Researcher: The target is a DNA-binding MarR family transcriptional regulator from Actinomycetes.

Target sequence: MTGSPDTRWLDEGQQRSWRGLVLGTTLLFDRLDDELRRTFDLSMTEYEILVRLSEREGRQMRMAQLADALAHSRSRVTHTVSRMEKAGLVERCTSQEDGRGVVARMTDAGWDLLVRAAPVHVRGVREHLVDLVGSDDLAAVGRVMNTVADHLVPAHPEMEIR

Starting minibinder: EESIMSSLSSSQRVLPSGILFYTNPETGKNYLIALLKVVDEADNNRISYLAEVRDENGEFVAAYRSTDPEEVMEQLRQYGADPDEVAEVYSR

In silico complex, binder last:
Amino acid sequence: MTGSPDTRWLDEGQQRSWRGLVLGTTLLFDRLDDELRRTFDLSMTEYEILVRLSEREGRQMRMAQLADALAHSRSRVTHTVSRMEKAGLVERCTSQEDGRGVVARMTDAGWDLLVRAAPVHVRGVREHLVDLVGSDDLAAVGRVMNTVADHLVPAHPEMEIR
Amino acid sequence: EESIMSSLSSSQRVLPSGILFYTNPETGKNYLIALLKVVDEADNNRISYLAEVRDENGEFVAAYRSTDPEEVMEQLRQYGADPDEVAEVYSR
């Protein structure tokens, strides 16, 4: 059975760039996650949740909005928020605006951890990526990955979360 | 040295404002600046403007507090802070 469709193979340069993307992002994200976990007992996902909450009035977001912002499933975000709640970093409550839906809100302990962790994490991002490359190259990475995100995020009014 | 949150009394309520990052152009050192507003419910809901500064290791550097946000913003210039960005955060 050899009736497979025509495949547009990656050329040599495209293959090299793809391998670089896969290996580079794997090593980068693993290193940053490891540094946060060792120093603060905090995963990159948990750190991002604290960042997103800190950007909102009241340091809170609806769980559905948080899942959309992270591009995670509702169940994955719920599991992560549950761990953070047990650690005292966030709490869940009923929305004050309409009395419906679950809202995640950052505690004072969560804010204190974010303020201590953020400088260390940003230093890691600079040391492992930003300071190693030219500003034009970093901007190109941003454009490339935004194009990919736009393509992969389903069309929906609430999914414009970048 | 201590976090701003640990120094607040029970009558003081923190309103979140924001977190900014700056580099001192003369030294190249990086700072996190946490900006907060505090409402003192025991003092006629007086608003105070706070800034907590930490270095790139997350270690405490300084804290500033005033009922006049311009006084806080002036102190933050030594860390490379942009006064327009600080003012925007405090206006939230």

Modeller: All structures and binding outcomes here come from computation, not from laboratory measurement.

Researcher: What happens in the first trial, with Ile19Lys and Ala34Leu in the binder?

Modeller: Predicted affinity falls. In the starting design, Ile19 on strand 2 rests against the target's Trp111 and Leu114, and Ala34 on strand 3 also meets Trp111. The variant has no reliable docked position. A charge on this nonpolar patch could be costly, as could extra bulk beside the tryptophan, but the trial cannot separate them. The starting design remains the parent sequence.

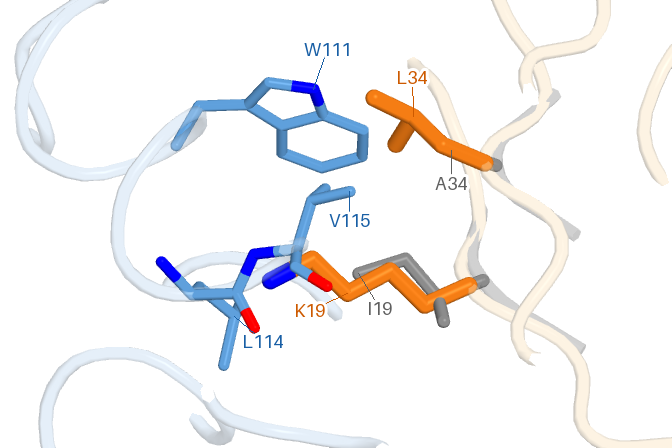
Ile19Lys and Ala34Leu overlaid on the parent's pose near target Trp111, Leu114 and Val115, with old side chains gray, new ones orange and target residues blue. Each close-up shows one of several predicted models, with close polar atoms joined by dashes; the description keeps to bonds found in a majority of the models.

Researcher: What about Arg54Tyr?

Modeller: It is predicted to bind worse and is dropped. Arg54, on the binder's strand 4, lies along the target's Val115 and Arg116, whereas with tyrosine the complex is uncertain. A flexible, positive side chain may suit this helix, which also carries Asp112, better than a rigid ring.

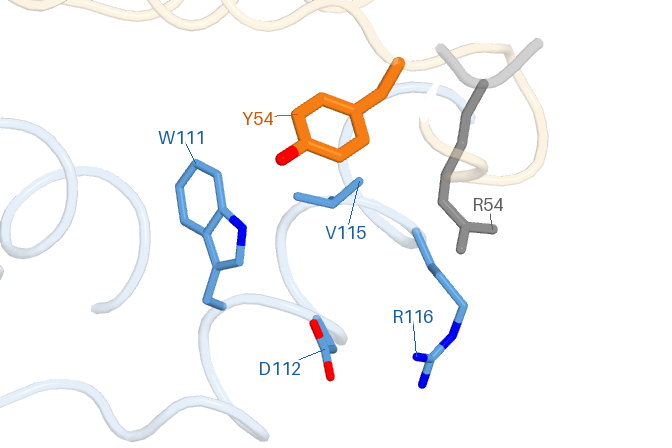
Arg54Tyr with target Trp111, Asp112, Val115 and Arg116.

Researcher: And Glu56Leu?

Modeller: The modelled interaction gets weaker, so glutamate stays. This binder loop residue hydrogen bonds through its backbone to the target's Arg123. Leucine could in principle do the same, yet no dependable pose emerges. Perhaps the negative charge helps hold the loop near the arginine.

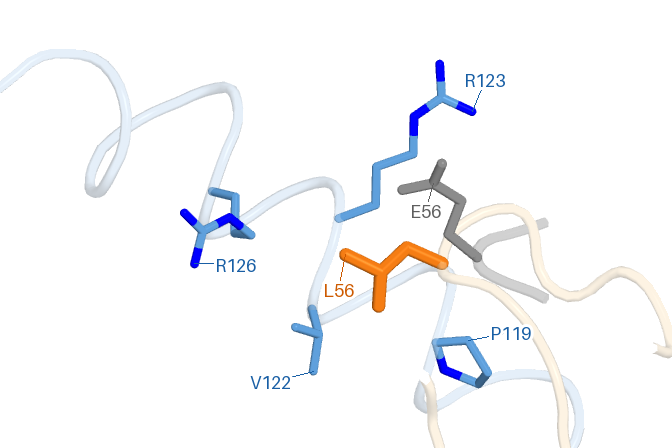
Glu56Leu with target Pro119, Val122, Arg123 and Arg126.

Researcher: How does Ala34Met fare together with Glu56Arg?

Modeller: The pair is predicted to be deleterious and is discarded. The binder can no longer be placed with confidence. Methionine may crowd the target's Trp111 where alanine fits, and arginine brings a like charge toward the target's Arg123. Either could be responsible.

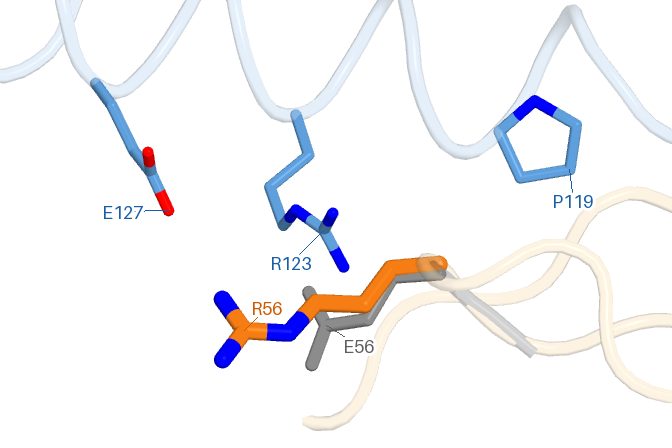
Glu56Arg overlaid on the parent's pose, with target Pro119, Arg123 and Glu127.

Researcher: What does Gly18Lys do?

Modeller: Predicted affinity rises sharply, and this becomes the parent sequence. Neither glycine nor lysine at this strand 2 position keeps a steady contact with the target. Elsewhere, the binder's Met5, Leu15 and Pro16 gain contacts with the target's loop at Arg59, Glu57 and Arg56, respectively, while the binder's Ser3 loses its hydrogen bond to target Asp112. The benefit seems indirect: replacing a flexible glycine may settle the neighbouring binder loop against the target.

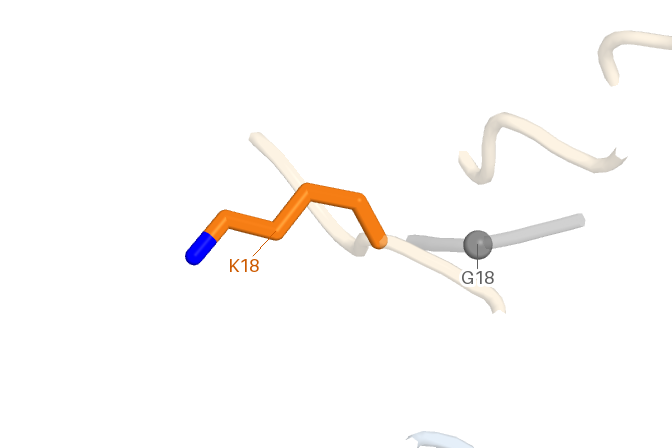
Gly18Lys, with no target residue close enough to be drawn.

Researcher: On that background, what comes of Leu15Phe with Ser17Ala?

Modeller: The variant is predicted to bind far more weakly and is set aside. In the parent's loop, Leu15 leans on the target's Glu57. Ser17 touches target Trp111 and hydrogen bonds to the backbone of target Ser54 through both its own backbone and its hydroxyl. The variant finds no convincing pose. Alanine removes that hydroxyl, a plausible cause, though the larger phenylalanine may also fit poorly.

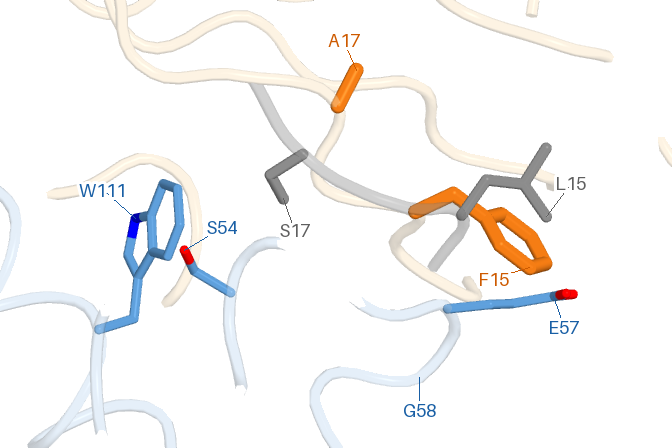
Ser17Ala and Leu15Phe with target Ser54, Glu57, Gly58 and Trp111.

Researcher: What about shortening the binder's Glu52 with Glu52Asp?

Modeller: That is predicted to be neutral, and the parent sequence keeps glutamate. From strand 4, Glu52 hydrogen bonds to the target's Trp111, while aspartate only grazes Trp111 and Val115. The bond itself therefore appears dispensable.

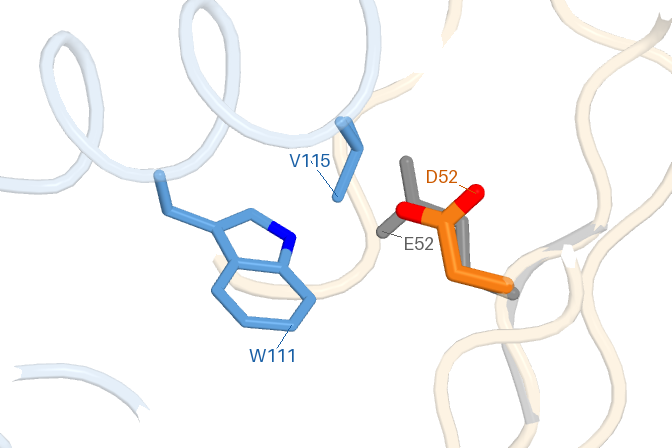
Glu52Asp with target Trp111 and Val115.

Researcher: And Glu52Asn at the same position?

Modeller: Predicted affinity falls steeply, so it is not kept. The pose with the bond to target Trp111 gives way to an uncertain one. Asparagine is about the size of the tolerated aspartate but uncharged, which suggests that the negative charge matters. The contacts do not show why.

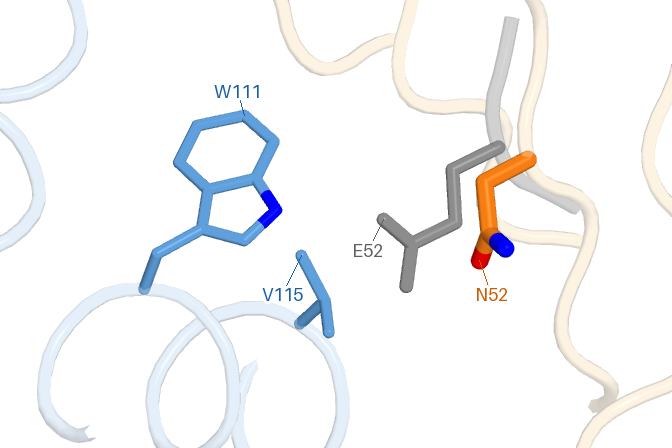
Glu52Asn with target Trp111 and Val115.

Researcher: How does Ser3Lys with Glu52Ser turn out?

Modeller: The modelled interaction gets much weaker, and both are dropped. The binder's Ser3 only brushes target Trp111 in the parent, Glu52 bonds to it, and the variant has no trustworthy placement. Losing the acid at 52 fits the asparagine result, but Ser3Lys may contribute.

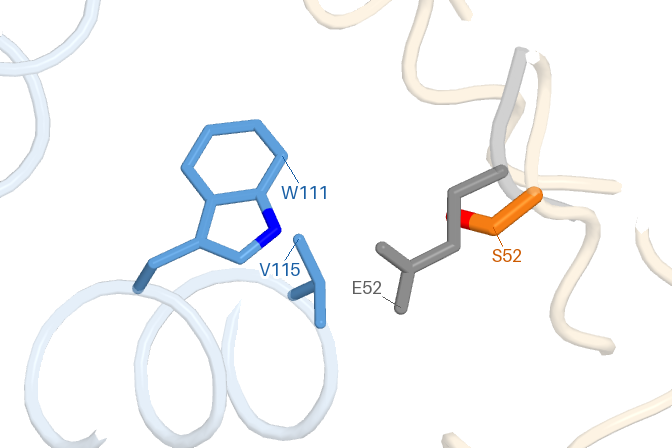
Glu52Ser with target Trp111 and Val115.

Researcher: What happens with Gln12Lys, Leu32Ala and Glu56Asp together?

Modeller: The design is predicted to bind more tightly, and all three enter the parent sequence. Asp56 keeps the backbone hydrogen bond to the target's Arg123 and adds a salt bridge with it. On strand 3, Leu32 covered target Val115 and Pro119, while alanine touches just Pro119. Position 12 has no steady target contact before or after. Elsewhere, the binder's Ile19 gains target Ala118, and Glu52 loses its bond to Trp111. The salt bridge is an attractive explanation, although no substitution is isolated.

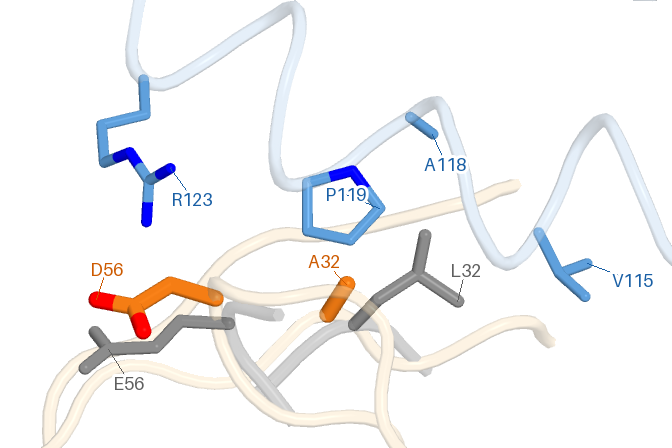
Glu56Asp and Leu32Ala with target Val115, Ala118, Pro119 and Arg123.

Researcher: What is the effect of Arg13Asn with Ala32Val?

Modeller: It is predicted to be strongly deleterious, and the parent sequence stands. Arg13, on the binder's strand 1, forms a salt bridge with target Glu57 that asparagine cannot make, and Ala32 sits on target Pro119. The variant's docking is unresolved. The larger leucine was accommodated at 32 earlier, so size alone is a poor explanation, and the lost charge pair may matter more.

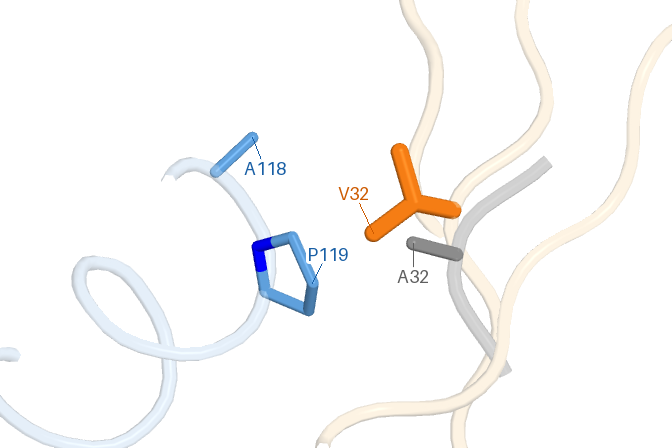
Ala32Val with target Ala118 and Pro119.

Researcher: And Glu52Tyr with Gly58Lys?

Modeller: This variant is predicted to bind much worse, so neither is retained. In the parent, Glu52 lightly touches target Trp111 and Val115, and the binder's loop residue Gly58 skims target Arg116, Pro119 and Val120. No clear pose survives the changes. Tyrosine again removes the acid at 52, while lysine may crowd the helix and repel Arg116.

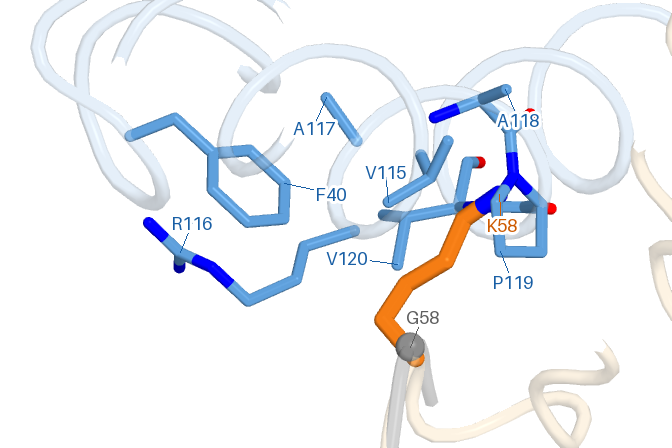
Gly58Lys overlaid on the parent's pose, with target Phe40 and the stretch from Val115 to Val120.

Researcher: What do Val14Asp, Leu36Phe and Arg54Asn give?

Modeller: Predicted affinity falls a long way, and the set is discarded. In the parent, Val14 makes a backbone hydrogen bond with the backbone of target Gly58, and Leu36 contacts target Trp111. Arg54 forms a salt bridge with target Asp112 while lying across Val115 and Arg116. The variant cannot be positioned reliably. Asparagine gives up that bridge, aspartate may unsettle strand 1, and phenylalanine may crowd the tryptophan, so the cause stays open.

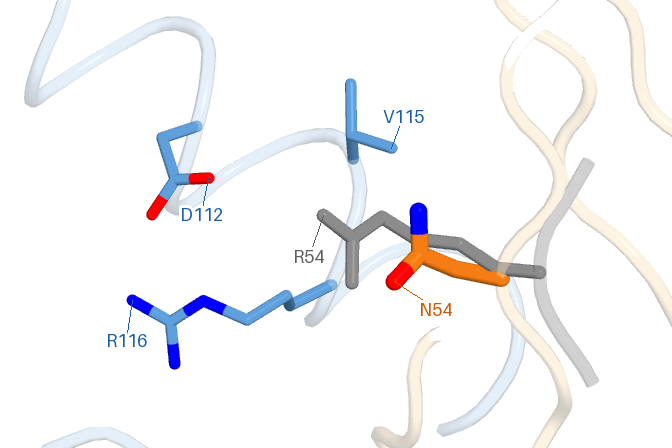
Arg54Asn with target Asp112, Val115 and Arg116.

Researcher: How about Leu36Ser with Asn45Gly?

Modeller: The pair is predicted to be beneficial and joins the parent sequence. On strand 3, Ser36 gives up leucine's contact with target Trp111 and just reaches target Arg59. Position 45 makes no steady target contact in either form. The binder's Ser17 gains a hydrogen bond to Arg59, and Ala34 gains target Val115, although Glu52 now sits near the like charge of target Asp112. A smaller residue at 36 may let the surfaces settle together, but glycine could instead help through the binder's fold.

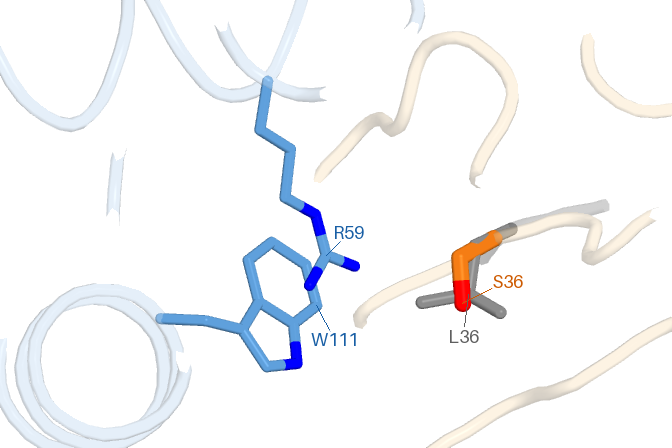
Leu36Ser with target Arg59 and Trp111.

Researcher: What does Arg65Glu change?

Modeller: Predicted affinity is essentially unchanged, and arginine stays. Neither side chain at this position on the binder's strand 5 engages the target steadily, which probably explains why reversing the charge matters so little.

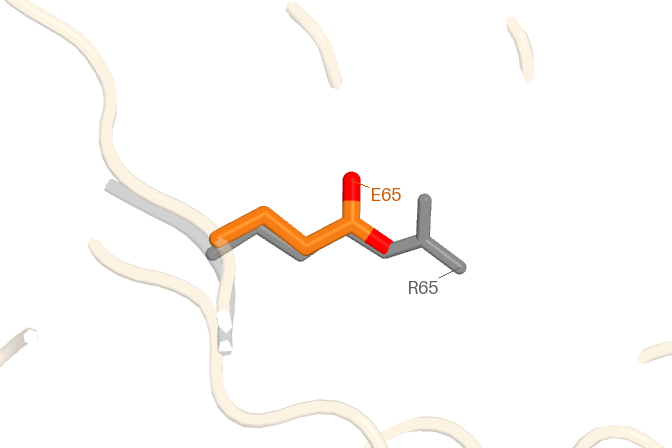
Arg65Glu, with no target residue near enough to be shown.

Researcher: And Ala34Arg, Asn57Leu and Gly58Thr together?

Modeller: The design is predicted to bind far more weakly and is not carried forward. The parent's Ala34 nestles against target Trp111 and Val115, Asn57 hydrogen bonds to target Arg123, and Gly58 lies just against the helix. The variant's arrangement is uncertain. Leucine has no polar side chain to offer Arg123, and the other two add bulk where space may be short. Any of them could account for the loss.

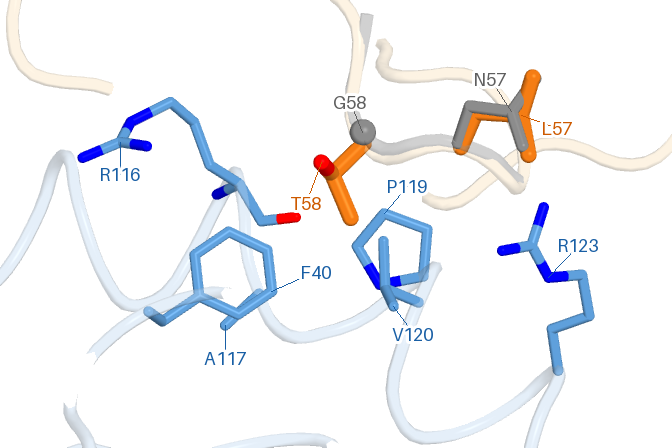
Gly58Thr and Asn57Leu overlaid on the parent's pose, with target Phe40, Arg116, Ala117, Pro119, Val120 and Arg123.

Researcher: Which design is best overall?

Modeller: The one carrying Gln12Lys, Gly18Lys, Leu32Ala, Leu36Ser, Asn45Gly and Glu56Asp. It is predicted to bind far better than the starting design, and its interface is modelled with confidence.

Final sequence: EESIMSSLSSSKRVLPSKILFYTNPETGKNYAIALSKVVDEADNGRISYLAEVRDDNGEFVAAYRSTDPEEVMEQLRQYGADPDEVAEVYSR

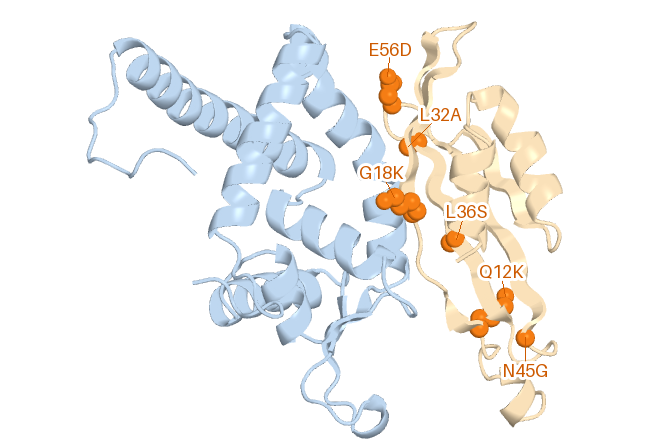
The whole final complex, with the target pale blue, the binder pale orange and side chains that differ from the start as orange spheres.

Researcher: So what does this target want from a binder?

Modeller: The predictions favor nonpolar cover for the target helix running from Trp111 to Arg123. The binder's Ile19 and Phe21 together meet Leu114, Val115, Ala118 and Val122, with small alanines at 32 and 34 against Pro119, Trp111 and Val115. Around that patch they favor complementary polar groups: binder Arg54 for target Asp112, and binder Asp56 and Asn57 for target Arg123.

They also favor a grip on the target's Ser54 to Arg59 stretch, through the binder's Arg13 salt bridge, Val14 backbone bond, Leu15 and Pro16 packing, and Ser17 hydrogen bonds. Lysine in place of glycine at binder position 18 appears to support this indirectly, and serine at 36 is favored in company with glycine at 45.

On their own, tyrosine at binder position 54, leucine at 56 and asparagine at 52 each lower predicted affinity, and an acid at 52 seems worth keeping. Extra bulk at 34 or 58, a charge at 19, and removing the polar side chains at 13, 17 or 57 also look unfavorable, though that evidence comes only from combined substitutions.